The binder covers a patch of the ribosomal silencing factor RsfS, from Gammaproteobacteria, where aromatic and aliphatic side chains from strands and a C-terminal helical stretch lie among several acidic ones.

Target sequence: MLREELKDFLADKADDMKAENIQIINVEGKSNVTDFMIVCTGTSKRHVASIAEHASEEVKKMGMDPLAMDGEEQGEWVILDMGTSMLHVMQEEQRELYQLEKLWG

Starting design, a 75-residue minibinder: SFEEFERLGEEILESEENLEEKVREFVDAILASTSDPELRERIERAGRIAVDFAGNRSALRVAIDALLYIASEAQ

Predicted complex (target, then binder):
């Protein structure tokens, strides 16, 4: 899957799980860790973890292998690292705390 | 100074051990220069969550950059 398709795939899989306020941020040239950040909101610890787990399972079904998934146990801010894209699933409180859209947008 | 915090953040990301402790020390250094109670609370909460990413340098980089952004609002 091309990186342009991957960012959209991750957003679509977050939407499958009813993630809120999904935003794709192009950070190419601004970040040295990825090219796209997909930021979205879950309504609870379980919801946040479920969104990230679904996206991880779906990319694996497509024959890809995530580099890492971190934060799932706490369910406050979960990062699914795919290399060229990162999915960030956060509760609203953490999304307001970190404001990745302002940092990278 | 903010430039010193940026350098400390880079040193953490280059370290090979004790990353959780180093992240906590970094947060404490920022707090030592921050008096606004609301900013102090944000930095403390953000720092606690950043420790969770000590096992993944790419994720930790994102968390440290976000901490630096929060700290820059104190300037």
């Amino acid at each position: 899957m091309l990186r342009e398709e991957l960012k959209d795939f991750l957003a679509d899989k977050a939407d499958d799980m009813k993630a809120e306020n999904i935003q794709i941020i192009n950070v190419e040239g601004k970040s040295n860790v990825t090219d796209f950040m997909i930021v979205c909101t879950g309504t609870s610890k379980r919801h946040v973890a479920s969104i990230a787990e679904h996206a991880s399972e779906e990319v694996k079904k497509m024959g890809m292998d995530p580099l890492a998934m971190d934060g799932e146990e706490q369910g406050e801010w979960v990062i699914l690292d795919m290399g060229t894209s990162m999915l960030h699933v956060m509760q609203e409180e953490q999304r307001e705390l970190y404001q990745l859209e302002k940092l990278w947008g | 100074s903010f430039e010193e915090f940026e350098r400390l953040g880079e040193e953490i990301l280059e370290s090979e051990e004790n990353l959780e402790e180093k992240v906590r020390e970094f947060v404490d250094a920022i707090l030592a220069s921050t008096s606004d109670p609301e900013l102090r609370e944000r930095i403390e909460r953000a720092g606690r969550i950043a420790v969770d990413f000590a096992g993944n340098r790419s994720a930790l980089r994102v968390a440290i950059d976000a901490l630096l952004y929060i700290a820059s609002e104190a300037q």

The binder's third and fourth helices lie across target W77, I79, L97 and Y98, with target D70, E76 and D81 toward the edge. All structures and outcomes here are computational predictions, not measured results. Each variant applies one or two swaps to the template, the best design up to that point.

The first variant combines S15→A and T34→V, at two binder loop positions with no lasting target contact. The modelled interaction is essentially unchanged. Neither new residue reaches the target, and although binder R45 no longer packs against target E93, that seems to matter little.

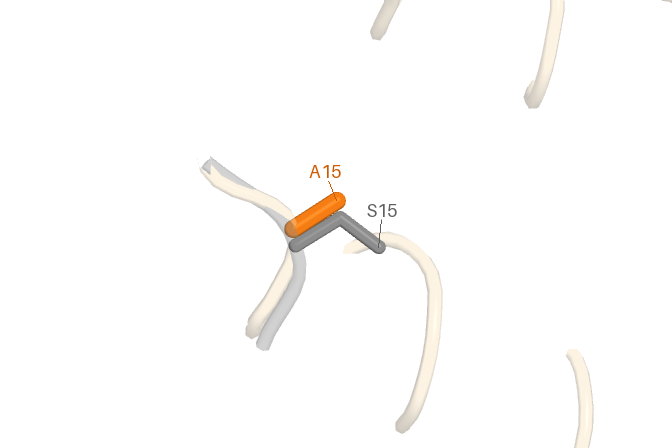
S15→A, with no target residue near enough to draw; close-ups show old side chains in gray, new ones in orange and target residues in blue. The close-ups each come from a single predicted structure, whose polar contacts are dashed; a bond that most other predictions lack is treated as absent in the text.

Next come I49→D and S58→D. Binder I49, on helix 3, rests against target W77, Q94 and Y98, while S58, on helix 4, touches target V33. The pair is predicted to diminish binding. D49 still meets W77 and hydrogen-bonds to Y98, but sits near target E76; D58 keeps V33 but approaches target D81. The binder also loses its R48 salt bridge to E76 and its A46 backbone hydrogen bond to Y98. Charge repulsion at either site, or a carboxylate among aromatic rings, could be responsible.

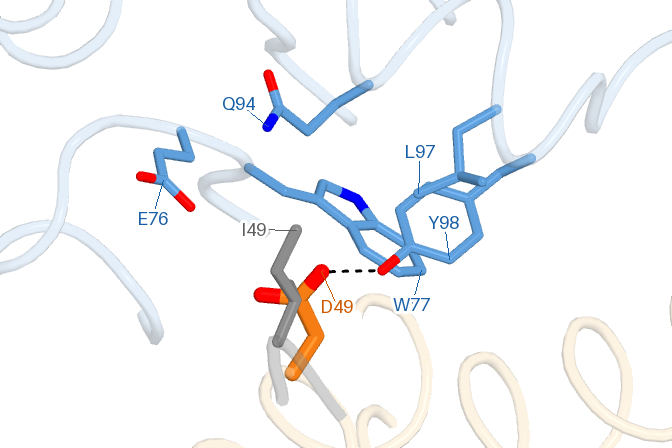
I49→D beside target E76, W77, Q94, L97 and Y98.

E73→K reverses the charge of a binder loop residue that has no steady partner on the target. The calculation shows no preference. K73 finds no partner either, and a new contact between binder I70 and target L97 brings no evident benefit.

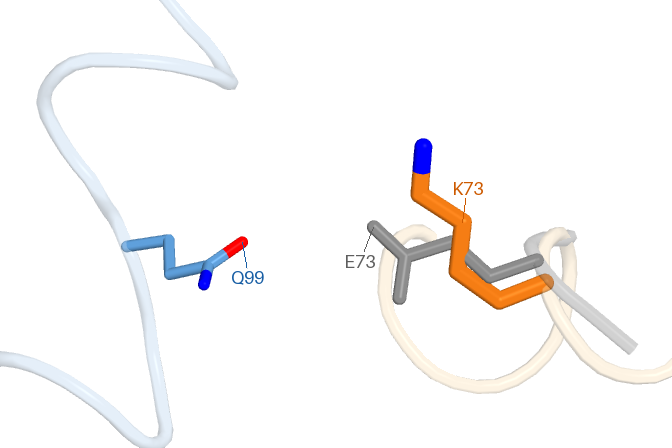
E73→K with target Q99.

A46→F is paired with S58→M. Binder A46 fits against target L97 and Y98, its backbone hydrogen-bonded to the tyrosine, and S58 touches V33. Predicted binding stays about level. The binder shifts, however: F46 lies on target L100 and L103, M58 reaches target D70, I79 and D81, and binder R45 loses its salt bridge to E93. The new contacts appear to compensate for those given up.

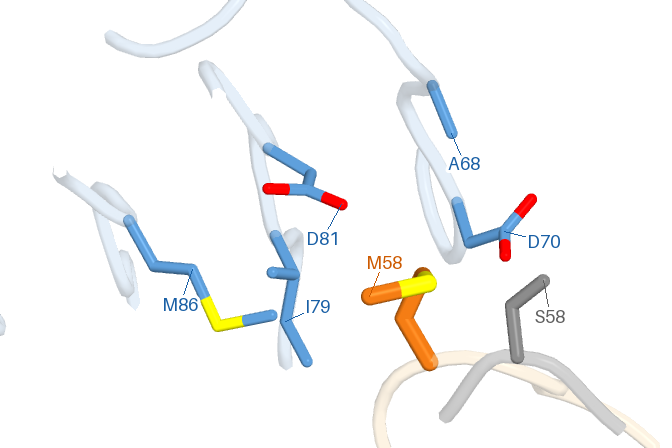
S58→M with target A68, D70, I79, D81 and M86, the old binder overlaid on the new pose.

D52→Q replaces a helix 3 aspartate that sits close to the like charge of target E76. The modelled interaction gets stronger, and this variant becomes the template. Q52 leans on target Q74, while binder V62 gains target M37 and binder I70 gains L97. A neutral amide probably relieves the repulsion while remaining polar enough for the edge of the interface.

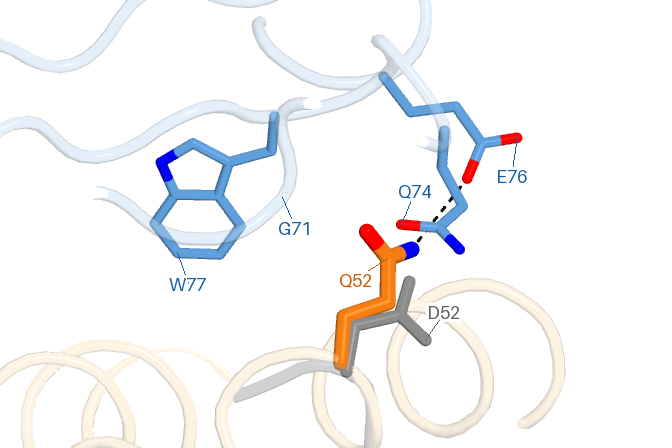
D52→Q among target G71, Q74, E76 and W77.

S58→F and D65→Y put aromatic rings on helix 4, where the serine touches target V33 and the aspartate target W104. The calculation disfavors the combination. Each ring simply keeps its predecessor's partner, and binder V62 trades M37 for target L100. The added bulk may disturb the seating of the helix, though neither swap can be singled out.

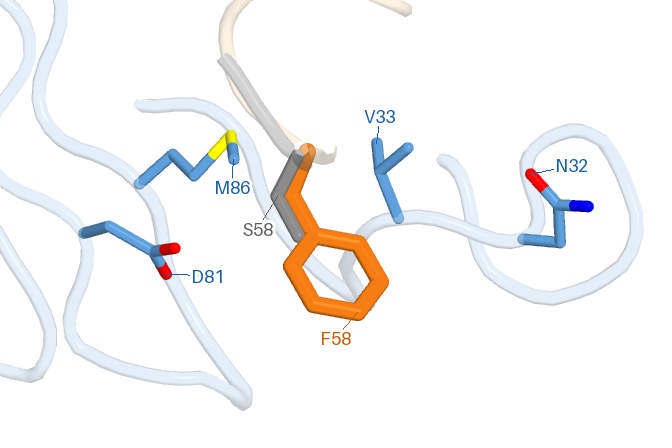
S58→F with target N32, V33, D81 and M86.

A46→P and A50→I alter two helix 3 alanines, the first lying against target L97 and Y98, the second only grazing Y98. There is little change in predicted binding. P46 retains the Y98 packing but not the hydrogen bond or L97, and I50 makes no lasting contact. Binder N56 switches its hydrogen bond from target D70 to D81. The template keeps both alanines.

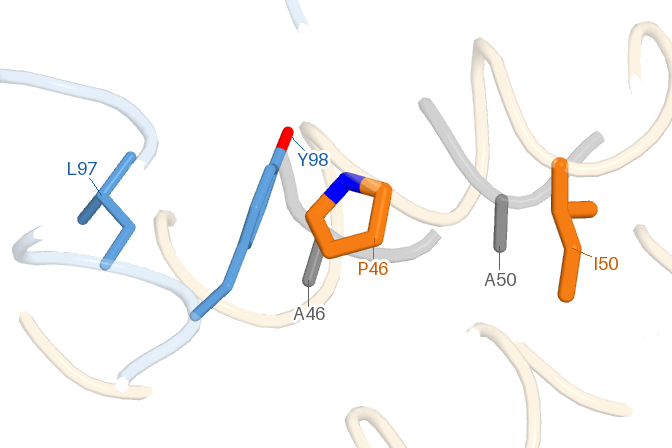
A46→P and A50→I next to target L97 and Y98.

R42→K comes with F53→H. Binder R42 lies against target L97, and F53 covers target D70, W77 and I79. Together they are predicted to boost binding, and both enter the template. K42 holds on to L97. H53 keeps all three of the phenylalanine's partners and adds a hydrogen bond to the W77 backbone, while binder N56 moves from D70 to D81. A ring that can both pack and hydrogen-bond plausibly suits this partly polar spot, although the two swaps are not separated here.

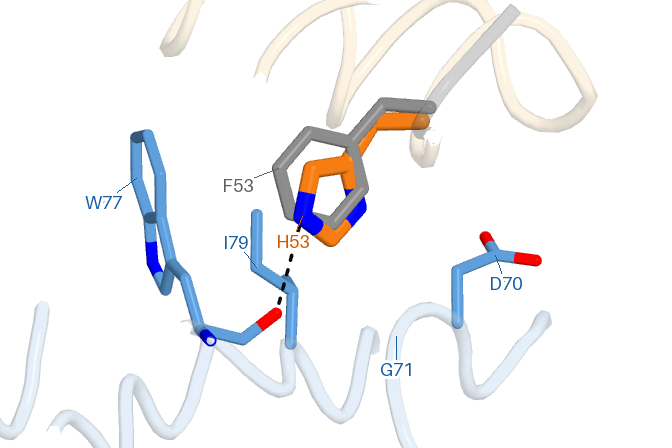
F53→H with target D70, G71, W77 and I79.

In N56→L with S58→V, the binder's loop asparagine starts out touching target A68 and hydrogen-bonding to D81, and the serine touches V33. The modelled interaction holds steady. L56 lies on target A68 and D70, V58 adds target M86, and binder H53 gains a hydrogen bond to D70. These gains may just offset the loss of the D81 bond and some neighboring packing, and neither swap is kept.

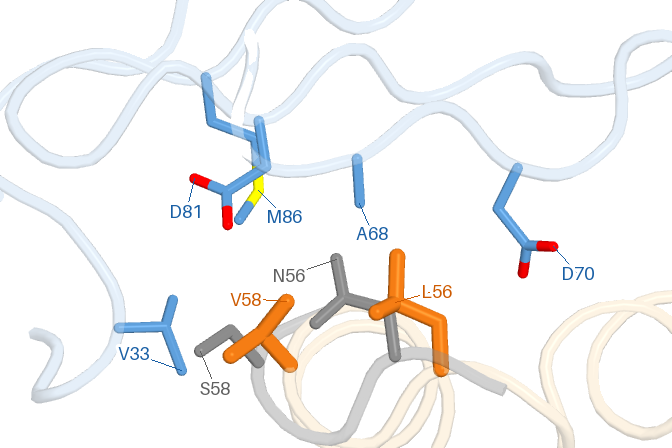
N56→L and S58→V with target V33, A68, D70, D81 and M86.

A50→R and I70→V change a binder alanine at the fringe of target Y98 and a helix 4 isoleucine resting on L97. The modelled interaction gets much weaker. R50 has no steady target contact, and V70 only brushes L97. So small a change in contacts does not explain the drop. One possibility is that a long, charged side chain fits poorly at position 50, which tolerated isoleucine.

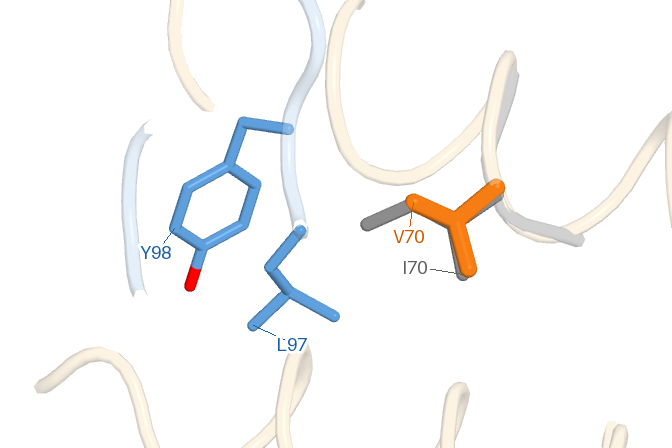
I70→V with target L97 and Y98.

K42→E, made alone, reverses the charge of the binder lysine lying against target L97. This is disfavored by the calculation. E42 still touches L97, so packing offers no explanation. The likelier cause is electrostatic, since the swap brings another negative charge toward an already acidic surface.

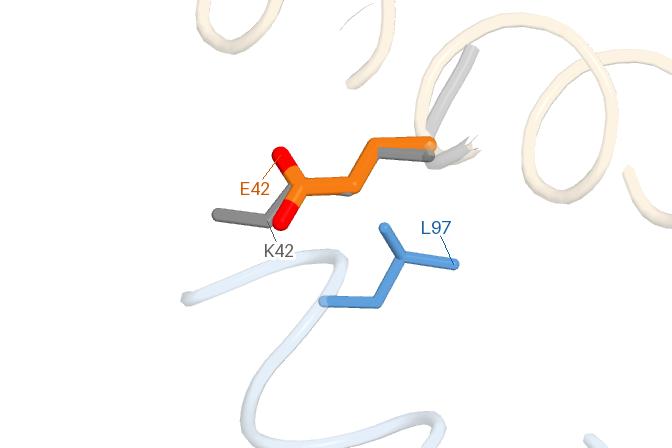
K42→E beside target L97.

S58→R is combined with I70→V, at the binder positions touching target V33 and L97 respectively. The calculation favors this variant, which becomes the template. R58 forms a salt bridge with target D81, hydrogen-bonds to the backbones of V33 and G83, and lies against V33 and L67. V70 now meets both L97 and Y98. Arginine offers a charge and reach that the other residues tried at 58 lack, making it the likelier contributor, though it is not isolated. Valine's presence here also turns suspicion for the earlier large drop toward A50→R.

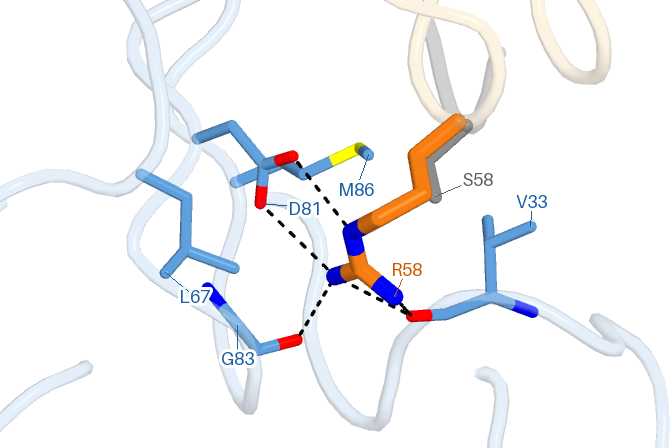
S58→R among target V33, L67, D81, G83 and M86.

N56→Q and D65→E each lengthen a binder side chain by one carbon. N56 touches target A68 and hydrogen-bonds to D81, and D65 lies against W104. Predicted binding gets stronger, and both swaps are carried forward. Q56 rests on target A68 and D70 without the D81 bond, E65 stays on W104, and binder R58 loses L67. The contacts give no clear reason for the gain, though glutamate's greater helix propensity might help.

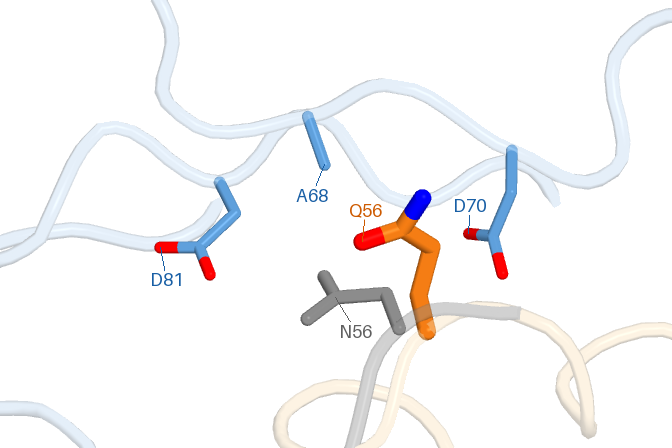
N56→Q with target A68, D70 and D81.

K42→R, at the contact with target L97, is paired with R57→P, at a helix 4 position with no lasting target contact. The modelled interaction gets weaker. R42 keeps L97, and P57 remains out of contact. With the interface so little altered, proline's restriction of the backbone next to binder R58 is a possible cause.

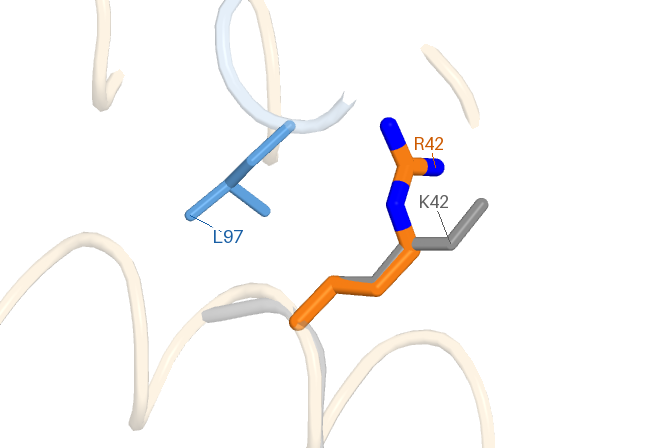
K42→R beside target L97.

K42→R appears again, now with E38→D. The binder lysine touches target L97, whereas E38 on helix 3 has no steady partner. The calculation rates this about equal to the template, which is retained. R42 packs as before and D38 makes no contact. Lysine and arginine thus look interchangeable, pointing to proline as the cause of the preceding loss and to H53 as the source of the earlier gain.

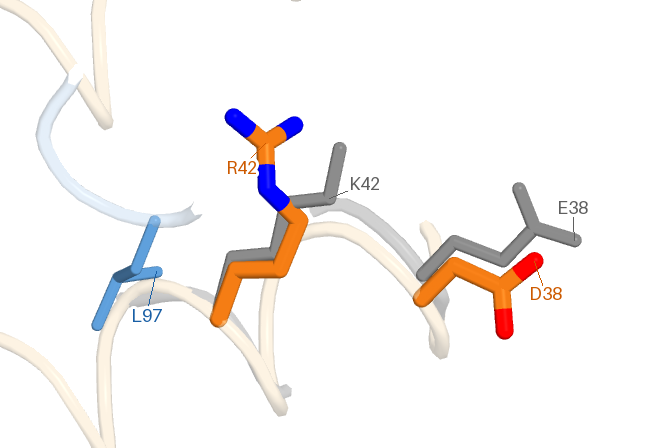
K42→R and E38→D, with target L97.

K42→Y is joined by H53→F. Binder K42 touches target L97, while H53 covers target D70, W77 and I79 and by now hydrogen-bonds to both D70 and the W77 backbone. The pair is predicted to diminish binding sharply. Both new rings keep the old packing partners, but the two hydrogen bonds vanish, and binder V70 loses Y98. Removing those bonds and the positive charge at 42 may each contribute.

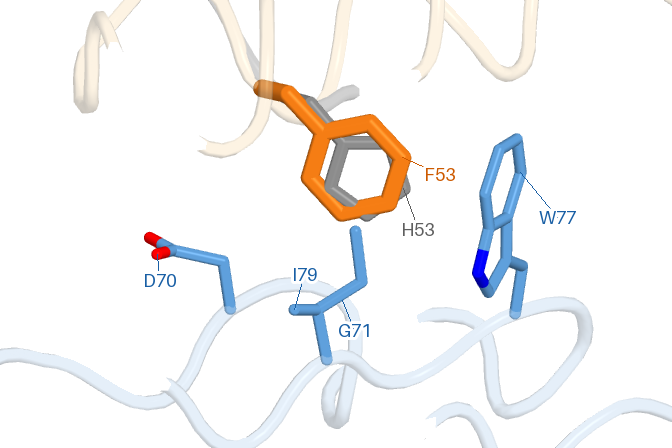
H53→F with target D70, G71, W77 and I79.

T34→V is tried by itself, in a binder loop that makes no steady target contact at this position. It leaves the modelled interaction much as it was. V34 also stays clear of the target, consistent with a position that plays little part in the interface.

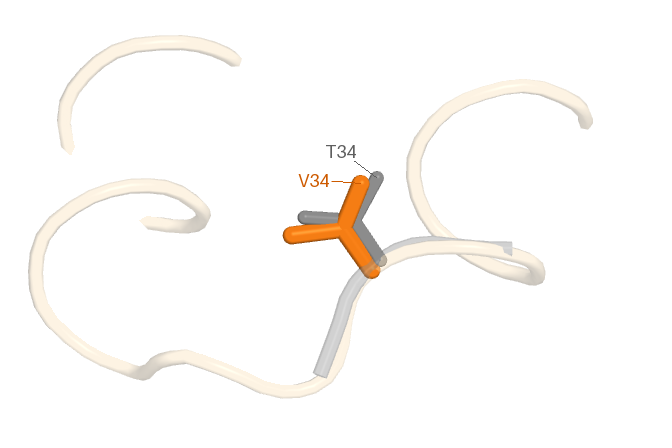
T34→V, with no target residue close enough to show.

A59→L and V70→L enlarge two helix 4 residues, the alanine against target I79 and the valine against L97 and Y98. Predicted binding weakens. L59 spreads onto target D70 and D81, while L70 hardly reaches L97 and no longer meets Y98. Binder H53 loses its hydrogen bond to D70, and I49 loses Q94. A leucine crowding the target's aspartates and a poorer fit at binder position 70 are both plausible causes.

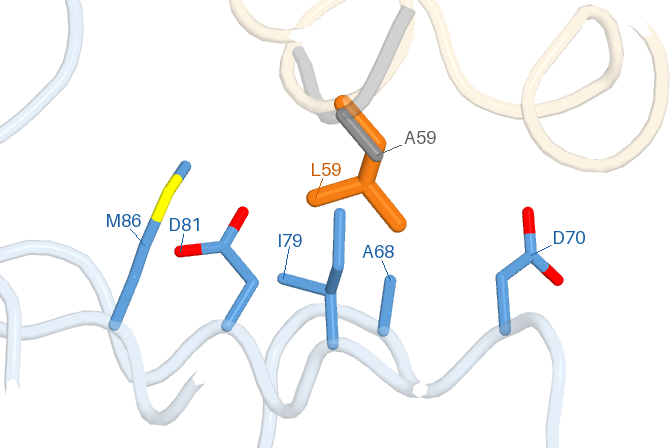
A59→L with target A68, D70, I79, D81 and M86.

K42→L and A66→Y replace the binder lysine on target L97 and the helix 4 alanine on Y98. The calculation strongly disfavors the result. The binder settles into a different position, with L42 on target L103 and Y66 on L103 and W104. Binder A46 loses L97 and Y98 altogether, despite new hydrogen bonds from H53 and Q56. Tyrosine may be too large for the alanine's space, though the charge at 42 disappears at the same time.

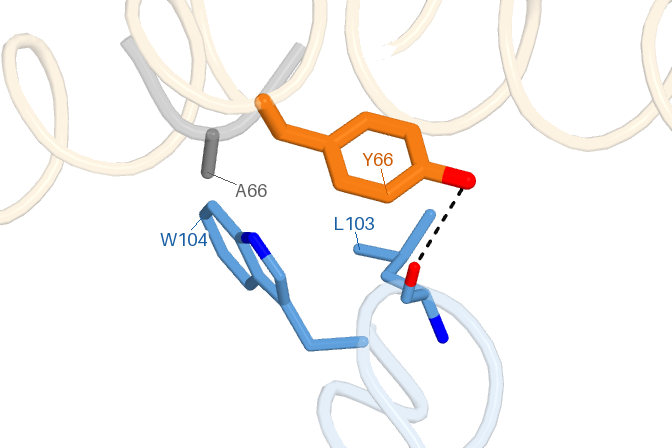
A66→Y with target L103 and W104, the old binder overlaid on the new pose.

The best design overall carries R42→K, D52→Q, F53→H, N56→Q, S58→R, D65→E and I70→V. Its predicted interaction is far stronger than the starting design's, and the interface is modelled with confidence.

Final design: SFEEFERLGEEILESEENLEEKVREFVDAILASTSDPELREKIERAGRIAVQHAGQRRALRVAIEALLYVASEAQ

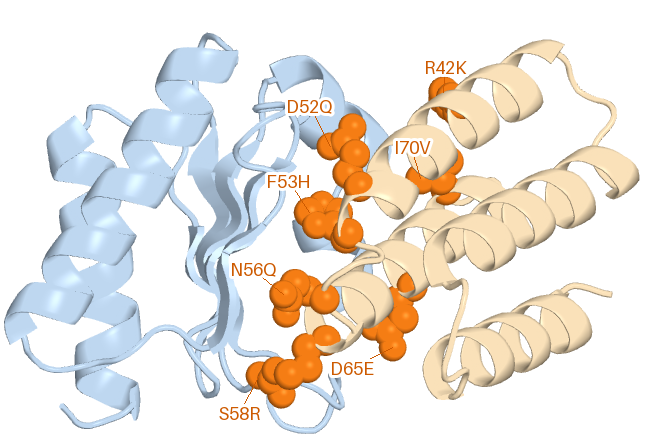
The whole final complex, with the target pale blue, the binder pale orange and side chains that differ from the start as orange spheres.

On this target, the predictions favor a compact hydrophobic center with polar residues matched to the acidic rim. Binder A46, I49, V62, A63, A66 and V70 cover target W77, L97 and Y98, with A59 on I79, and E65 and Y69 reaching target K102 to W104. At the rim, the favored designs have neutral glutamine at 52 near E76, histidine at 53 hydrogen-bonding to D70 and the W77 backbone, glutamine at 56, and arginine at 58 paired with D81. They retain the R48 salt bridge to E76 and a basic residue at 42.

The clearest things to avoid, by these predictions, are acids at binder positions 42 and 52. Evidence from paired swaps also argues against aspartate at 49 or 58, arginine at 50, proline at 57, a return to phenylalanine at 53, aromatic rings at 58 and 65, and bulky residues at 59 or 66.